We begin with a 126-residue nanobody, modelled against a phage envelope protein, or possibly one domain of it.

The target: MFTIEQIHQAFTKVKSGADFPQFVQDLKGIGVIFYDNFVSDGRTKYYGSNGFSLNAESKYPEMQVNDISSSDSLKHAISIHQQGQTDYPTFCKQAADAGVEKWRTHMIEMTVTYLDKKGEKLTVEPIPMP

The starting nanobody: QVQLQESGGGLVAAGGSLRLSCAASGNIDIIGAMGWYRQAPGKERELVASIASRGYPRYADSVKGRFTISRDNAKNTVYLAMASLKPEDTAVYYCAARLRRRSGFPPPDEDGYTYWGQGTQVTVSS

A model of the two together, with the target as the first chain:
């Protein structure tokens, strides 16, 4: 059973997006199986074994997520964000406009999956090993 | 470590033109985008223009049609051509190199994703 403190400790090691593969391994090491980032308010829910889950608080005031999703709009938002053209709040707004309800980071599958309000996959990104 | 060398600022009459340049050196492989921010006295630093190594440039609404950003990837240098300058463009202009990101991964600190130049003063007289 992992704690919010253990998750925060893993974040203290992160200096940039290049640290993401190691961060995923660190969370896996404390028992996280996957976590969801919700676009509407930035909250995160972490899932472990035996039905265990843990909520982190919302990070920003609620914004509307488009009921109509677009994989192409999302892929564009991802591309420009990864190139450093947008900051994280801008990416979140663009993801909301593209209809992303949440994205799931999975420690076993080694993927980030972007899901719309209907639970359908808009795109899947692999996570490289560190 | 990334180092940024800016040049091209100065004093210019309204309606005039200036060209800023910024060369990046050091660990340039981590850079995703380069561009320019500006800060007028008493105001927050704001984006002016940015460009990735591949991709379309971005501009603040206040400079669209007057400013053009370009990038020479072989020299790791970005240029900001500023035309039809107005007194409102008066500010310290900072070159910025923004690191590549991982979408879906909230940063611990947004400021840690940007290297800044020393700043160059642009003054537009009426």

Numbering runs sequentially along each chain, without an antibody scheme. Every pose and ranking here comes from structure prediction, and none has been confirmed by experiment.

The nanobody's CDR1 and CDR2 rest against the target's Q83 to Q85. Its long CDR3 reaches further, laying F105 on the target's V14, G17, F20 and F23, and P106 and P107 on the target's Y88. Each variant makes its swaps in the template, the best nanobody so far.

## Positions 54, 98 and 102

R54D, R98A and R102F together rank far lower, with no reliable pose. In the template, these residues hydrogen-bond to the target's Q83, G84 and P126, respectively. Removing the arginines strips away long hydrogen-bond donors and positive charge, though we cannot single out a cause.

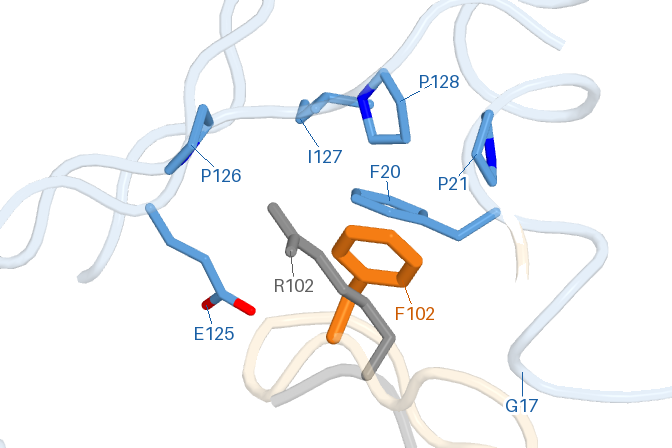
R102F near the target's G17, F20 and P126, with the old side chain gray, the new one orange and target residues blue. Each close-up shows one of several predicted models, with close polar atoms joined by dashes; only those that persist from model to model count as bonds in the text.

## Positions 99, 101 and 104

With L99E, R101H and G104T, the design ranks far lower and its placement is uncertain. L99 only grazes the target, but R101 bonds to the target's Q82 and T86, and G104's backbone to its W103. Branched threonine may not allow the turn that glycine makes.

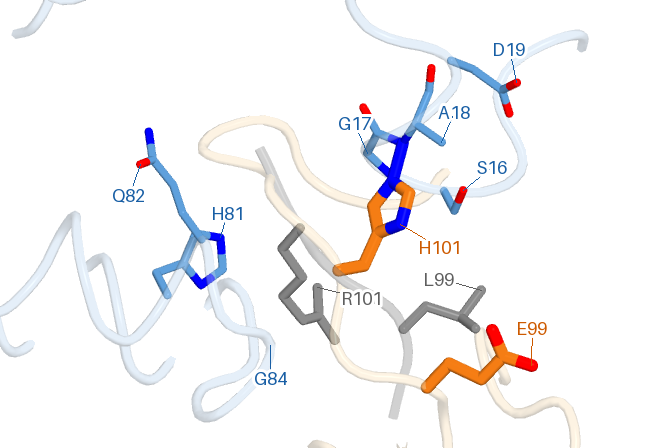
R101H and L99E beside the target's S16, H81, Q82 and G84.

## Positions 56, 105 and 108

Y56L, F105I and P108M rank higher, and this variant becomes the template. L56 gives up a bond to the target's Q85. I105 leaves the target's V14 and F23 for P21 and P128, keeping G17 and F20, while M108 moves from V14 to F20. The pose shifts, and the nanobody's Y37 and S50 gain hydrogen bonds to the target's D87 and Q85 backbone. Aliphatic side chains plausibly suit the greasy surface around F20, but the swaps share the credit.

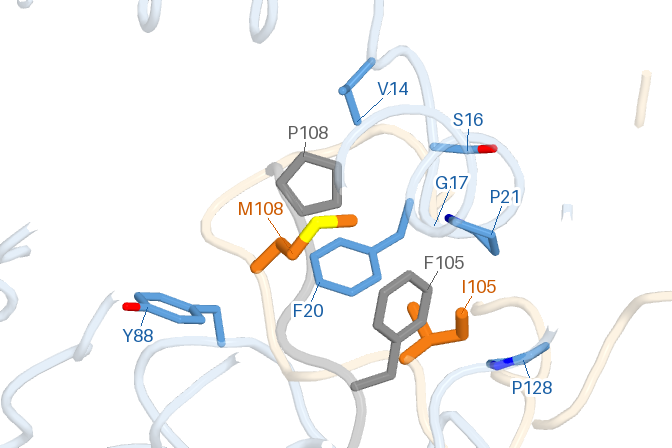
F105I and P108M by the target's V14, F20, P21 and P128, with the old binder laid onto the new pose.

## Positions 58, 102 and 105

Next come R58N, R102S and I105F, which rank lower. The shorter N58 and S102 lose the arginines' packing on the target's Q85 and P128. F105 keeps isoleucine's partners and adds the target's A18, so lost arginine reach may matter more than the returning ring.

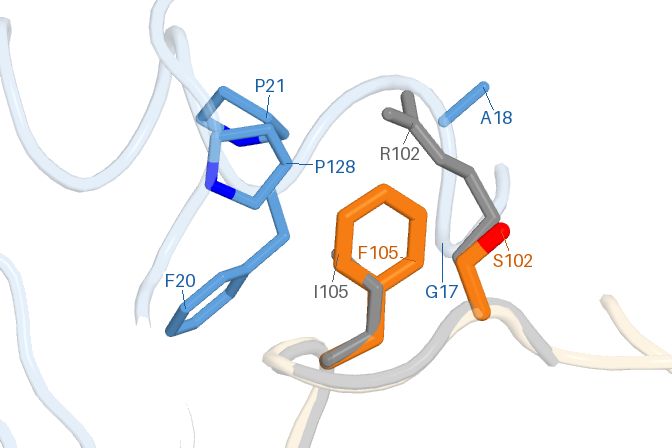
I105F and R102S near the target's A18, F20, P21 and P128.

## Positions 101, 106 and 112

R101Y, P106V and G112A leave the design ranking far lower, without a dependable pose. The template's R101 holds the target's H81 and Q82, P106 sits on its F20 and V112, and G112 skims its K15 and S16. Replacing both a proline and a glycine could reshape CDR3.

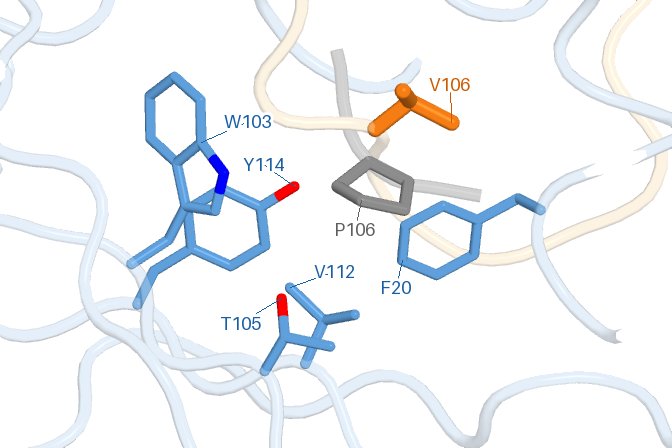
P106V, laid onto the template's pose, near the target's F20, W103 and V112.

## Positions 32, 106 and 113

The variant with G32L, P106K and Y113R ranks far lower. No convincing pose emerges, so we reason from the template, where G32 brushes the target's Q83 and Y113 packs on its S16 and G17. Lysine at 106 would bring charge to the target's nonpolar F20 and V112, a likely mismatch.

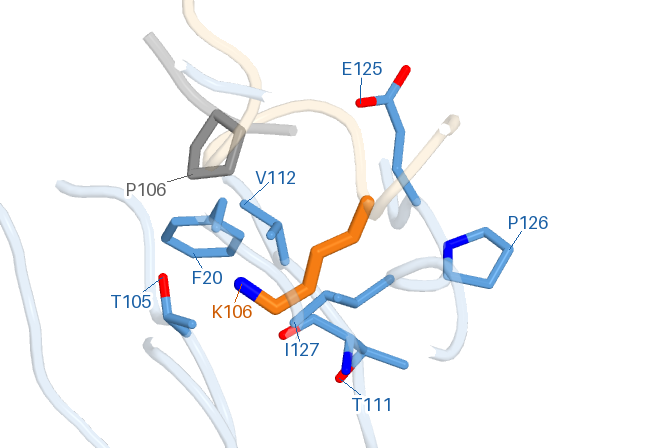
P106K, laid onto the template's pose, near the target's F20, V112 and E125.

## Positions 107 and 109

P107Y with D109A ranks lower. P107 nestles among the target's H81, Y88, F91 and W103; tyrosine keeps only Y88 of these and reaches K59. A109 loses aspartate's contact with the target's Y88. The pose shifts, and the nanobody's Y37 and S50 lose their bonds. That aromatic pocket seems to prefer a compact ring.

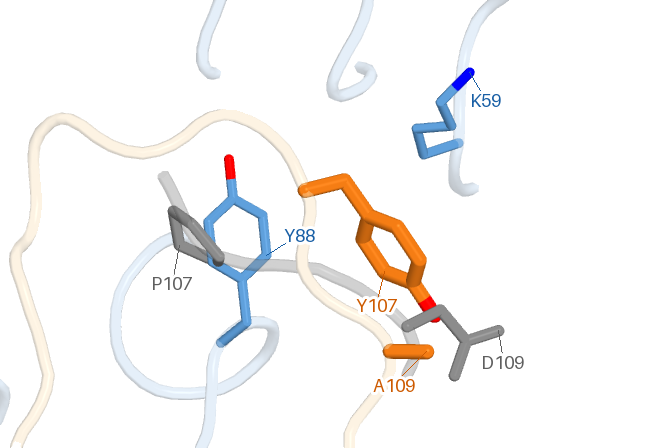
P107Y and D109A by the target's K59 and Y88, with the old binder laid onto the new pose.

## Positions 50, 98 and 99

Combining S50V, R98N and L99K gives a design that ranks far lower and cannot be placed with confidence. Valine lacks a hydroxyl for S50's bond to the target's Q85 backbone. Asparagine is probably too short to follow R98 along the target's G84, T86 and D87. L99 has little contact to lose.

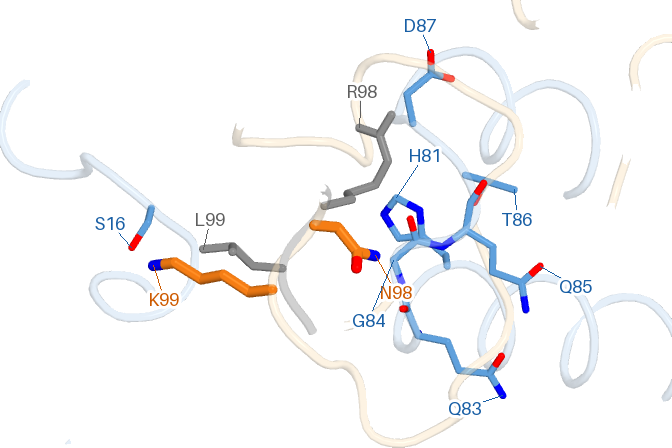
R98N and L99K, laid onto the template's pose, near the target's G84 to D87.

## Positions 101 and 113

R101Q and Y113S rank higher, and both carry forward into a new template. Q101 releases the target's H81 but keeps the backbone bond to Q82. S113 gives up tyrosine's packing and its bond to the target's G17. Meanwhile, the nanobody's G112 gains a backbone bond to the target's K15, and M108 reaches the target's F11. Smaller side chains may let the loop settle closer.

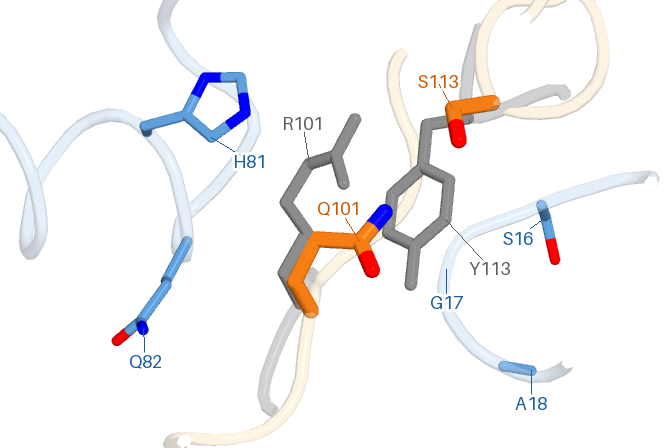
R101Q and Y113S beside the target's S16, G17, H81 and Q82.

## Positions 105, 111 and 113

A set of leucines, I105L, D111L and S113L, ranks far lower and yields no trustworthy pose. L105 changes the branching of a side chain packed on the target's F20 and P21. The other swaps put greasy groups where polar ones skim the target's K15, which may be the greater cost.

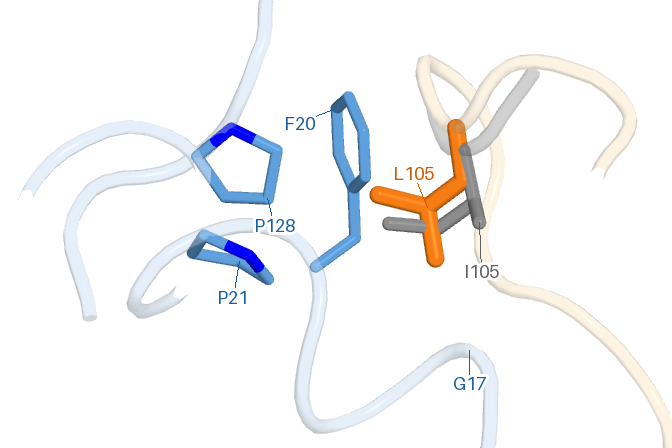
I105L near the target's G17, F20, P21 and P128.

## Positions 101 and 108

Q101R and M108P restore starting residues, and the result ranks far lower, its pose unresolved. Arginine at 101 bonds to the target's Q82 in earlier templates, so contacts alone hardly explain its part. Proline probably cannot match methionine's reach across the target's F11, V14 and F20.

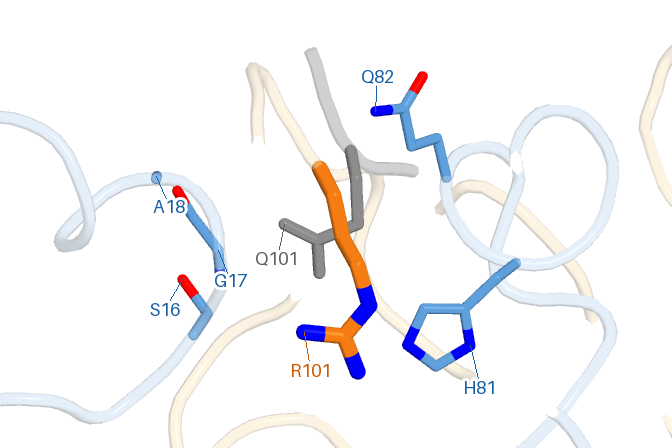
Q101R near the target's S16, H81 and Q82.

## Positions 112 and 113

With G112A and S113Y, the variant ranks far lower. A112 loses glycine's backbone bond to the target's K15. Y113 packs on the target's S16, but the nanobody's E110 loses that same contact. This stretch appears to need flexibility and little bulk.

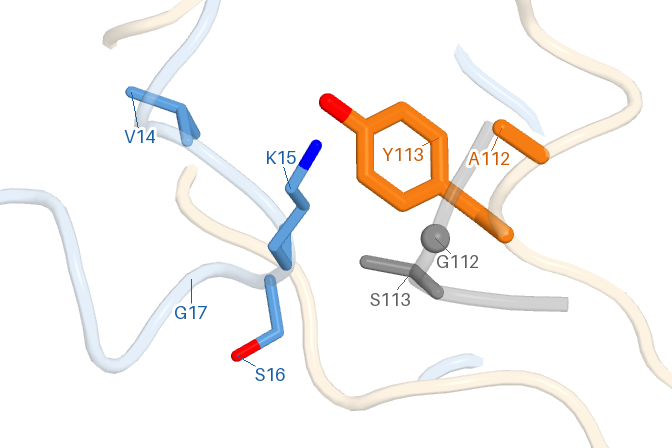
S113Y and G112A against the target's V14 to G17.

## Positions 105, 109 and 113

I105V, D109N and S113N rank about level with the template, which stays. V105 keeps the target's G17 and F20 but loses P21 and P128, and N109 keeps Y88 but loses K59. N113 adds a bond to the target's G17 backbone, while M108 slips off F11 and V14. These modest swaps may be individually tolerated, or may offset one another.

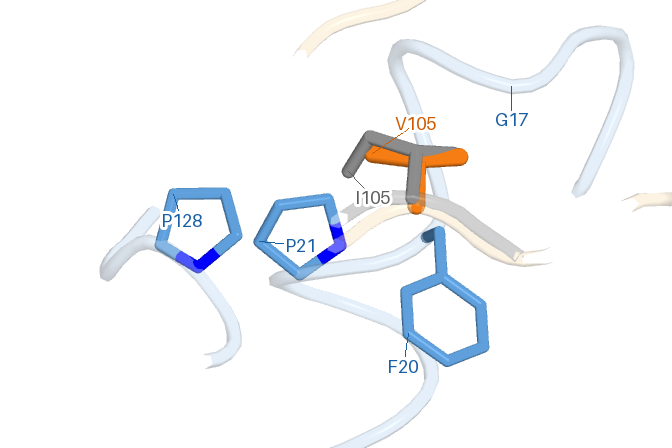
I105V beside the target's G17, F20, P21 and P128.

## Positions 107, 108 and 109

The aromatic swaps P107Y, M108W and D109Y rank far lower. Y107 trades the target's aromatic pocket for K59, W108 finds no stable partner, and Y109 merely grazes the target's V14. The pose shifts, and G104 loses its backbone bond to the target's E125. The rings are probably too bulky here.

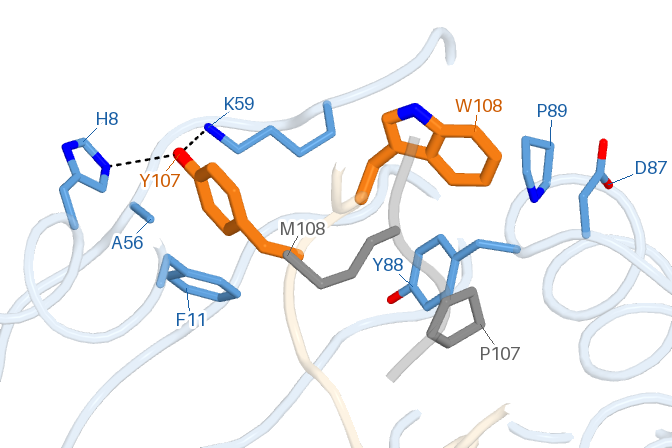
P107Y and M108W near the target's F11, K59 and Y88, with the old binder laid onto the new pose.

## Positions 109 and 113

For D109W with S113T, the design ranks far lower. W109 leaves the target's K59 and Y88 for F11, V14, F20 and F23, while M108 moves off that patch onto Y88. T113 makes no lasting contact. Tryptophan seems to displace methionine, showing how new packing can come at the expense of a loop's arrangement.

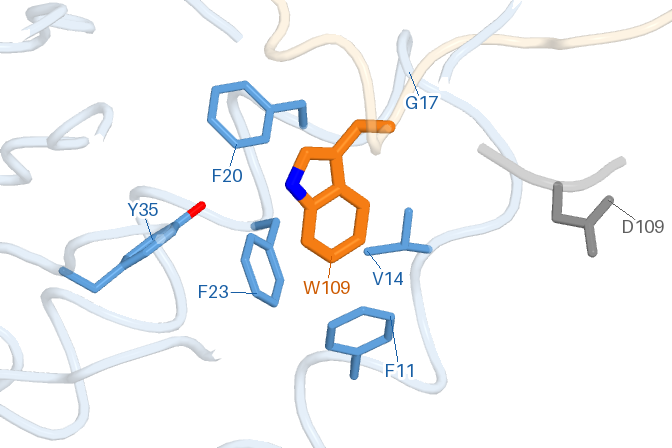
D109W among the target's F11, V14, F20 and F23, with the old binder laid onto the new pose.

## What this target wants

The best design carries Y56L, R101Q, F105I, P108M and Y113S. It ranks far higher than the start, and its predicted interface is moderately confident.

Its sequence: QVQLQESGGGLVAAGGSLRLSCAASGNIDIIGAMGWYRQAPGKERELVASIASRGLPRYADSVKGRFTISRDNAKNTVYLAMASLKPEDTAVYYCAARLRQRSGIPPMDEDGSTYWGQGTQVTVSS

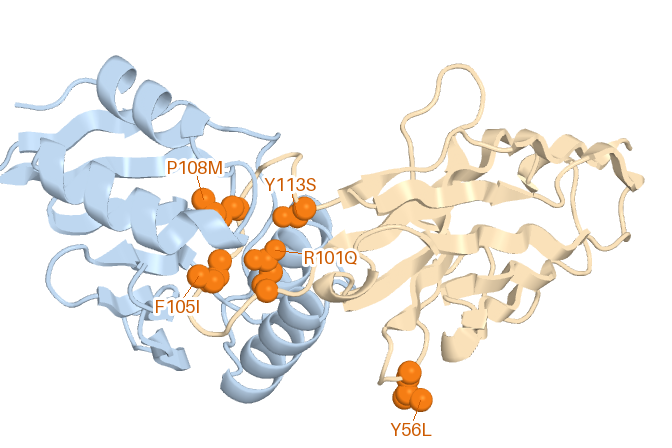
The final complex, with the target pale blue, the binder pale orange and changed side chains as orange spheres.

The predictions favor a binder that grips the target's Q82 to D87 through hydrogen bonds, using the backbones of A33 and Q101 and the side chains of Y37, S50 and R98. They favor medium-sized aliphatic residues, I105 and M108, on the hydrophobic patch around the target's F20, with P106 alongside and P107 in the pocket of H81, Y88, F91 and W103. Glycines at 104 and 112 supply backbone bonds, while small polar residues suit 109 and 113.

They disfavor large aromatics at 107 to 109, replacing those prolines or glycines, and shortening R98. Because every variant combines swaps, each of these preferences remains an inference.